Client: The target is an HPt domain-containing protein from Massilia.

Target sequence: MTRHDSLPPSPNTPQPAPLPEPIIDLEAGVERMMGNRALYLRVLARFRSDYRDAVAPIREALAAGEHNLARRLAHTIKGAAGMIDAPALHGAALALEDAVHGARDPAPLLQQLDAALAAVLRVLDGMDLTAPAAAPPTPVATGDARAQLRVMLDIGDGAALELVAAAQGELSGYLGEREYAVLRAAVSDFEYERALEVLDRSGRSGQE

Starting minibinder: ESLFRRLRRRFRPGERFYLAALVEAIRNAARTQGPQAPPRGRRQLERRVRLFDDYSPEARRLARELVEEIFEAAR

Predicted structure:
């Protein structure tokens, strides 16, 4: 059973102790996004924006005795922490959710959640989330960009963002500059129902 | 109505950004890994489908159907 050969490594060689869990497991996060680093960075940027002050509403709900609201808010942080691969934040949100459900004292768990979120936000604030590597452009726009876009938005095809950018002239011609900006922002945020509303409203009325 | 919109409707508004981002990551993998996605790519996609299975059985079925549709369309 024991190998007499001292050469590295054998499958039976004990592994060193695992390193402490990272605040954000960036390698797992990129893997969860199928290796798409640029898209993962967009998810991190959205988390930083959405969750900057996420503990305050929970603290307020608990102070007001609104325990169902506090539990729902903790659940949302737990889900988002899982999507960005932040294990300590995920664990802190889970523990708070469980304590509120079980009528246990939430105060020390709220403090732990606040600290875990602050740690995540500090990491995110130190990252350059603004310049991901560009994906190769998709050929787009042969004179019916609106129809192509409607199909993409309906099926949730992210090539929609590239089409909106490539067909800016055609789309702003239909919508006007203001509504084009609303459309582009909605598509960039994956708000595809809102984007469809913009296309339908402008195509129907011809007004801004 | 597309499978994507049917699945998306079952998520809370605050969760929909992250769902859409995950679906886009899956679509990009299907396009960039070629029409015959390698076994590694299929395994990663199956792992992602299991993450969707944290929701109702109907949402899990829609998620699996959507993943199959994405890879079939990429062929």
């Amino acid at each position: 059973m024991t190998r007499h050969d001292s050469l590295p490594p054998s499958p039976n060689t004990p592994q060193p102790a695992p390193l402490p869990e990272p605040i954000i497991d960036l390698e797992a996060g990129v893997e969860r996004m199928m290796g798409n680093r640029a898209l993962y960075l967009r998810v991190l940027a959205r988390f930083r924006s959405d969750y900057r002050d996420a503990v305050a509403p929970i603290r307020e709900a608990l102070a007001a005795g609104e325990h169902n609201l506090a539990r729902r808010l903790a659940h949302t942080i737990k889900g988002a922490a899982g999507m960005i691969d932040a294990p300590a934040l995920h664990g802190a949100a889970l523990a708070l959710e469980d304590a509120v459900h079980g009528a246990r004292d939430p105060a020390p768990l709220l403090q732990q959640l606040d600290a875990a979120l602050a740690a995540v936000l500090r990491v995110l604030d130190g990252m350059d989330l603004t310049a991901p590597a560009a994906a190769p452009p998709t050929p787009v726009a042969t004179g019916d960009a609106r129809a192509q876009l409607r199909v993409m938005l309906d099926i949730g095809d992210g090539a929609a963002l590239e089409l909106v950018a490539a067909a800016q002239g055609e789309l702003s011609g239909y919508l006007g500059e203001r509504e084009y900006a609303v459309l582009r922002a909605a598509v960039s945020d994956f708000e595809y129902e809102r984007a469809l509303e913009v296309l339908d409203r402008s195509g129907r009325s011809g007004q801004e | 109505e597309s499978l994507f919109r049917r699945l998306r409707r079952r998520f809370r508004p605050g969760e929909r950004f992250y769902l859409a981002a995950l679906v886009e990551a899956i679509r990009n993998a299907a396009r960039t890994q070629g029409p015959q996605a390698p076994p590694r790519g299929r395994r990663q996609l199956e792992r992602r489908v299991r993450l969707f299975d944290d929701y109702s059985p109907e949402a899990r079925r829609l998620a699996r159907e959507l993943v199959e549709e994405i890879f079939e369309a990429a062929r």

Consultant: All structures and binding effects discussed here are computed, not measured.

Client: What happens with methionine in place of Ala25 in the binder's second helix and tyrosine in place of Arg48 in its third?

Consultant: The mutant ranks far lower. Ala25 touches target Met33 and Met34, whereas methionine keeps only Met33. Tyrosine removes a like-charge pairing with target Arg32 but finds no lasting partner. Either substitution could be responsible.

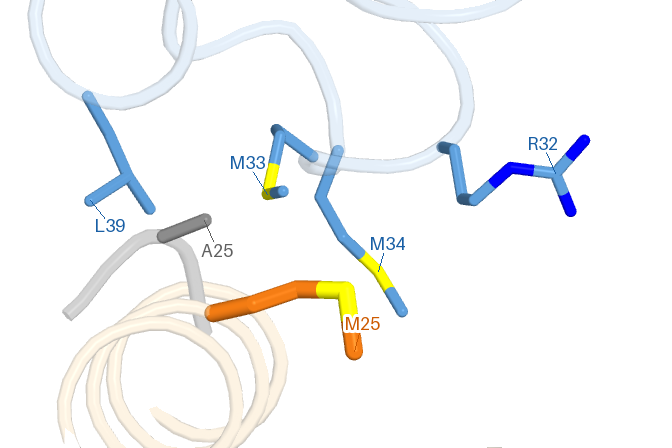
Methionine (orange) in place of Ala25 (gray), with target Met33, Met34 and Leu39 in blue. These views use one predicted model apiece and draw its polar contacts as dashes; some don't hold up in repeat predictions, and the text doesn't count them.

Client: How about isoleucine in place of Phe17 and glycine in place of Ala21 in the second helix, with arginine in place of Gln44 in the third?

Consultant: A large loss is predicted. Isoleucine loses target Val43 and Asp189, and glycine only grazes target Phe190. Arginine trades target Met34 for a salt bridge to Glu31, apparently too little to offset the thinner packing.

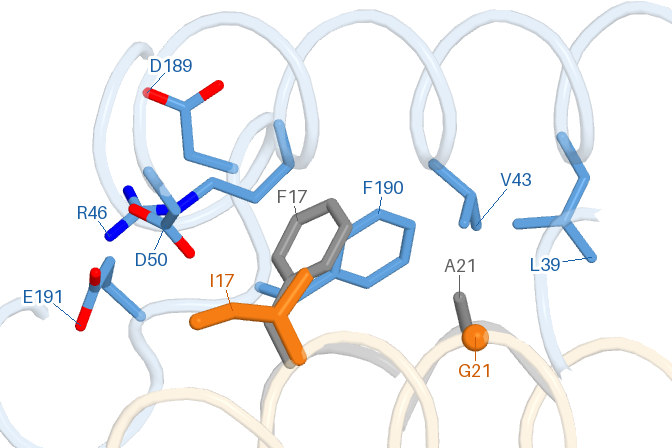
Isoleucine in place of Phe17 and glycine in place of Ala21, near target Val43, Arg46 and Phe190.

Client: And phenylalanine in place of Ala25, alone?

Consultant: The modelled interaction gets much weaker. The ring reaches target Met83 but leaves Met34, while binder Phe17 and Tyr18 both lose target Val43. Bulk here probably disturbs how the helix sits.

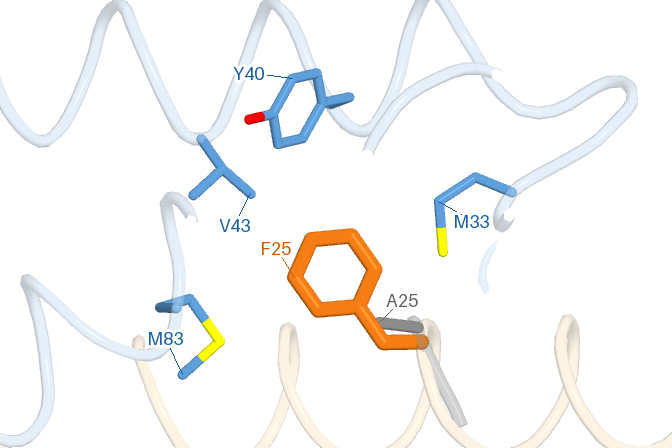
Phenylalanine in place of Ala25, old binder overlaid on the new pose, with target Met33, Val43 and Met83.

Client: What about tyrosine in place of Phe17 and, farther along that helix, leucine in place of Arg27?

Consultant: This is expected to reduce affinity sharply. Tyrosine gives up target Asp189 and Phe190. Arg27 hydrogen-bonds to the backbone of target Ile155 and Gly156, which leucine's hydrocarbon side chain cannot do. Both losses may matter.

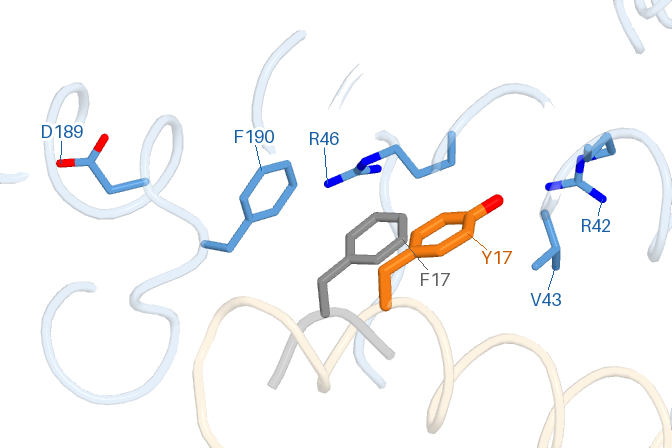
Tyrosine in place of Phe17, with target Val43, Arg46 and Phe190.

Client: How does valine in place of Arg27 fare?

Consultant: It ranks far lower. Valine still touches target Asp157, but the backbone hydrogen bonds vanish and binder Ser2 loses target Ile155. This suggests that position 27 needs a hydrogen-bond donor.

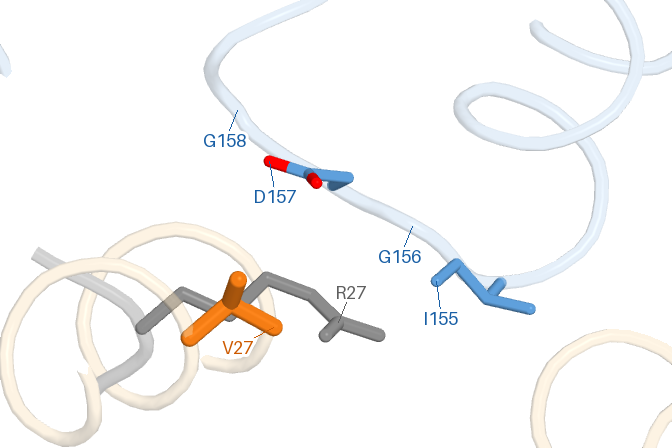
Valine in place of Arg27, beside target Ile155, Gly156 and Asp157.

Client: What of aspartate in place of Phe17 and, one turn along, tryptophan in place of Ala20?

Consultant: The predicted loss is large. Aspartate forms a salt bridge with target Arg46, but loses Val43 and lies near the similarly charged Glu191. Tryptophan adds packing against target Tyr192. Losing the Phe17 ring may outweigh these additions, though the substitutions cannot be separated.

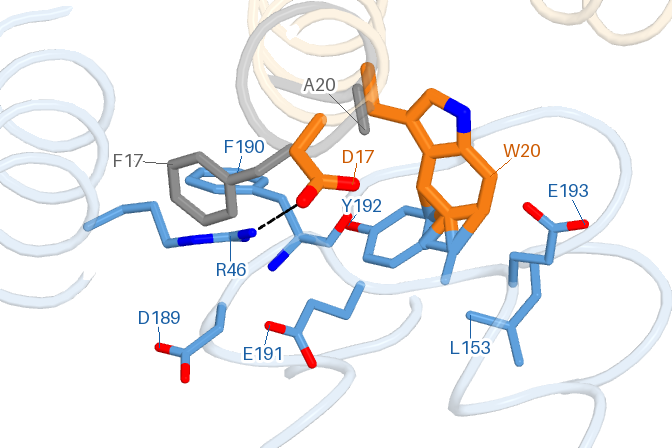
Aspartate in place of Phe17 and tryptophan in place of Ala20, with target Arg46, Phe190, Glu191 and Tyr192.

Client: And proline in place of Glu24 with lysine in place of Arg27, both in the second helix?

Consultant: The modelled interaction becomes far weaker. Lysine pairs with target Asp157, but hydrogen bonds to the backbone of target Ile155, Gly156 and Gly158 disappear, and the binder shifts. Proline may also distort the helix.

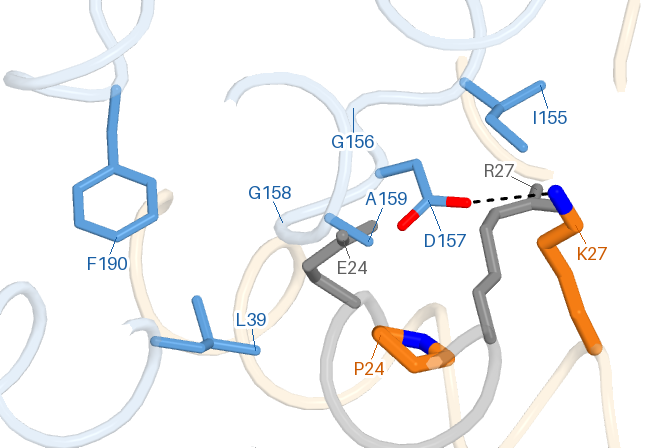
Proline in place of Glu24 and lysine in place of Arg27, near target Leu39, Asp157 and Gly158.

Client: What about lysine in place of Arg12 in a loop, plus lysine in place of Leu45 and aspartate in place of Leu51 in the third helix?

Consultant: That mutant ranks lower. Aspartate gains a salt bridge to target Arg32, and none of the replaced residues has a firm hold on the target, so the contacts do not explain the decline.

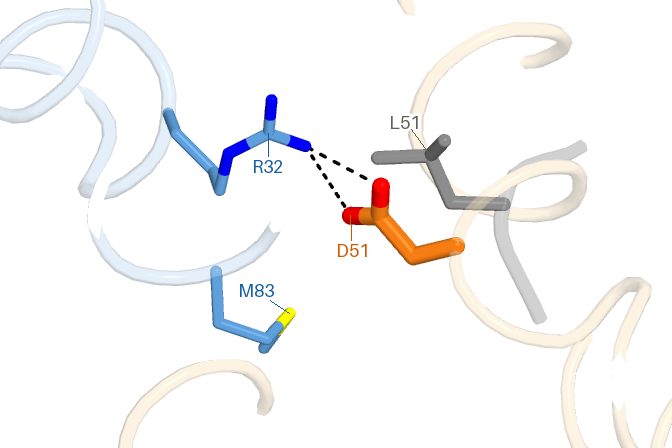
Aspartate in place of Leu51, with target Arg32 and Met83.

Client: What does alanine in place of Gly41 do in the third helix?

Consultant: It is expected to enhance affinity, and this mutant replaces the start as the working design. Glycine only brushes target Met34, whereas alanine's methyl group rests against that nonpolar side chain. Alanine may also steady the helix.

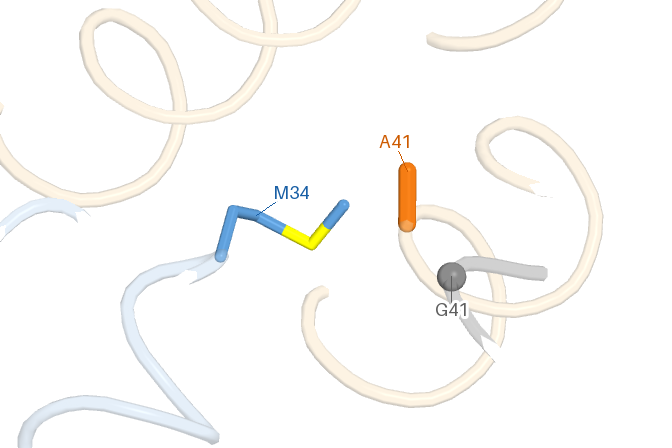
Alanine in place of Gly41, old binder overlaid on the new pose, beside target Met34.

Client: How about serine in place of Glu24, tryptophan in place of Ile26 and histidine in place of Arg27, all in the second helix?

Consultant: The modelled interaction gets stronger, and all three enter the working design. Serine removes a negative charge near target Asp157 and hydrogen-bonds to target Tyr192 and the backbone of Gly156 and Gly158. Histidine preserves the bond to target Ile155's backbone, while tryptophan leans on target Met34. Reduced repulsion plausibly helps, but no single substitution can take the credit.

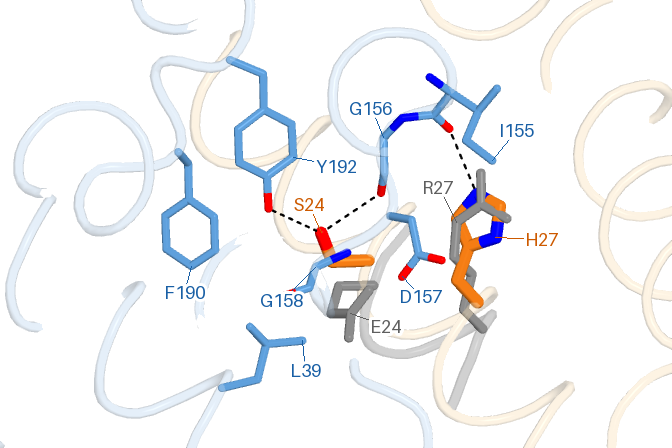
Serine in place of Glu24 and histidine in place of Arg27, with target Ile155 through Gly158 and Tyr192.

Client: And tryptophan in place of Phe17, arginine in place of His27 and serine in place of Gln44?

Consultant: The ranking is about level, so the working design stays. Tryptophan retains target Arg46 and Phe190, arginine matches histidine's contacts, and serine exchanges target Glu31 for a hydrogen bond to Arg32's backbone. The important chemistry seems preserved.

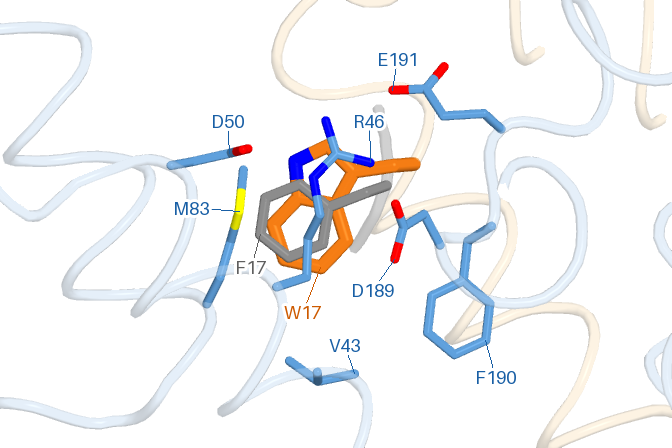
Tryptophan in place of Phe17, near target Val43, Arg46 and Phe190.

Client: What happens with lysine in place of Arg48?

Consultant: Predicted affinity is essentially unchanged, and lysine is not kept. Contact with target Arg32 disappears, suggesting that this meeting of positive side chains contributes little.

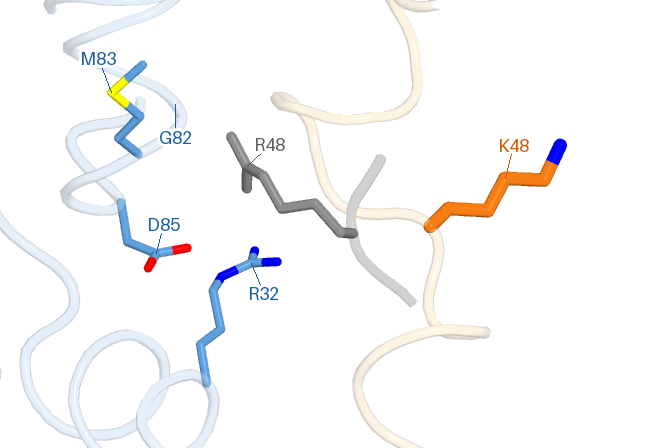
Lysine in place of Arg48, with target Arg32, Gly82 and Met83.

Client: What about lysine in place of Arg12, with tyrosine in place of Ala21 and phenylalanine in place of Val23 in the second helix?

Consultant: The mutant ranks far below the working design. Lysine keeps target His75. Tyrosine reaches target Leu39, Arg42 and Val43, but phenylalanine hardly meets target Gly156, and binder Ser24 loses its backbone-to-backbone bond there. The larger rings may crowd a close-fitting surface.

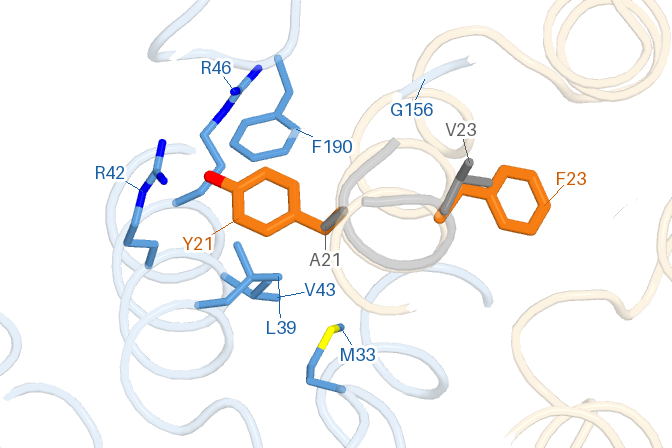
Tyrosine in place of Ala21 and phenylalanine in place of Val23, with target Leu39, Val43, Gly156 and Phe190.

Client: And tryptophan in place of Glu15 with glycine in place of Ala25, in that same helix?

Consultant: The modelled interaction holds about steady, and neither is carried forward. Tryptophan adds contacts with target His75, Thr76 and Gly79, while glycine loosens the packing against target Met33. The effects may cancel.

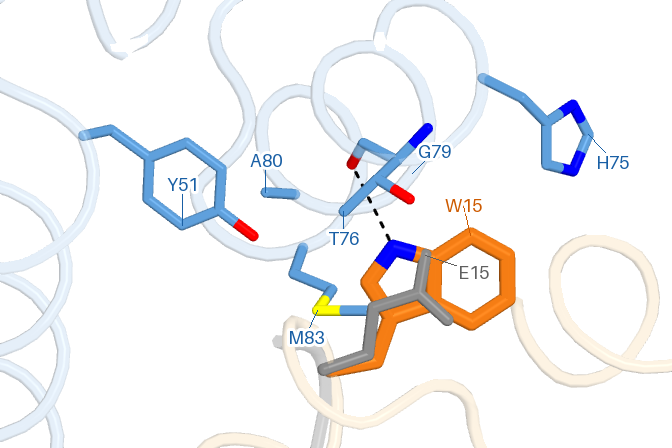
Tryptophan in place of Glu15, near target His75, Thr76, Gly79 and Met83.

Client: How do isoleucine in place of Trp26 and phenylalanine in place of Arg48 fare?

Consultant: They bring a predicted gain, and both are kept. The restored isoleucine only skims target Met34, but phenylalanine settles against target Met83 instead of Arg32, and binder Leu51 gains target Gly82. A nonpolar ring likely suits this patch, although its effect is not isolated.

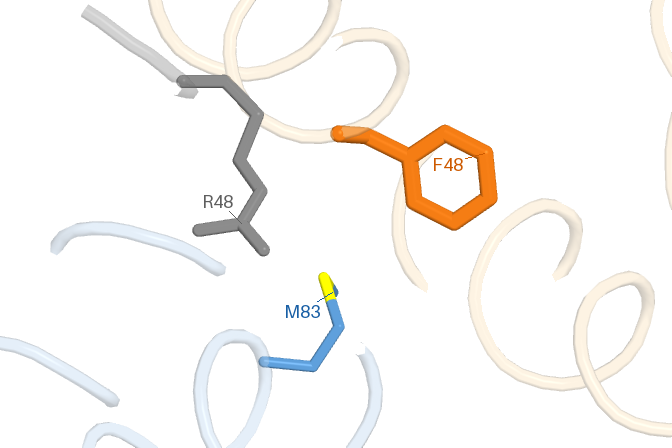
Phenylalanine in place of Arg48, old binder overlaid on the new pose, beside target Met83.

Client: Which design ranks highest overall?

Consultant: That last mutant, which stands far above the start and has a confidently predicted interface. It carries serine in place of Glu24, histidine in place of Arg27, alanine in place of Gly41 and phenylalanine in place of Arg48.

Final sequence: ESLFRRLRRRFRPGERFYLAALVSAIHNAARTQGPQAPPRARRQLERFVRLFDDYSPEARRLARELVEEIFEAAR

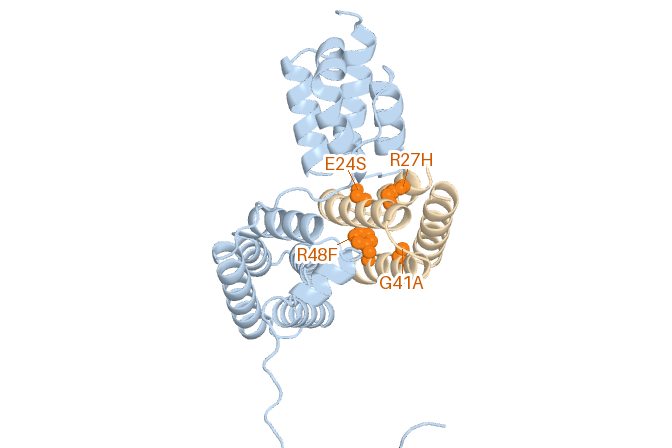
The final complex, with the target pale blue, the binder pale orange and side chains differing from the start as orange spheres.

Client: What does this target want from a binder?

Consultant: The predictions favor a close-fitting second helix. That means phenylalanine, or perhaps tryptophan, at binder position 17 against target Arg46 and Phe190, and small residues at 21 and 25. Around target Ile155 to Gly158, they favor hydrogen bonding from a neutral serine at binder position 24 and histidine or arginine at 27. In the third helix, they favor alanine at 41 against target Met34 and, less certainly, phenylalanine at 48 against target Met83.

The clearest things to avoid are bulk at binder position 25 and an aliphatic side chain at 27. Combined substitutions also cast doubt on proline at 24, large rings at 21 and 23, and isoleucine, aspartate or tyrosine at 17. New salt bridges do not appear to repay lost packing or lost hydrogen bonds to the target's backbone.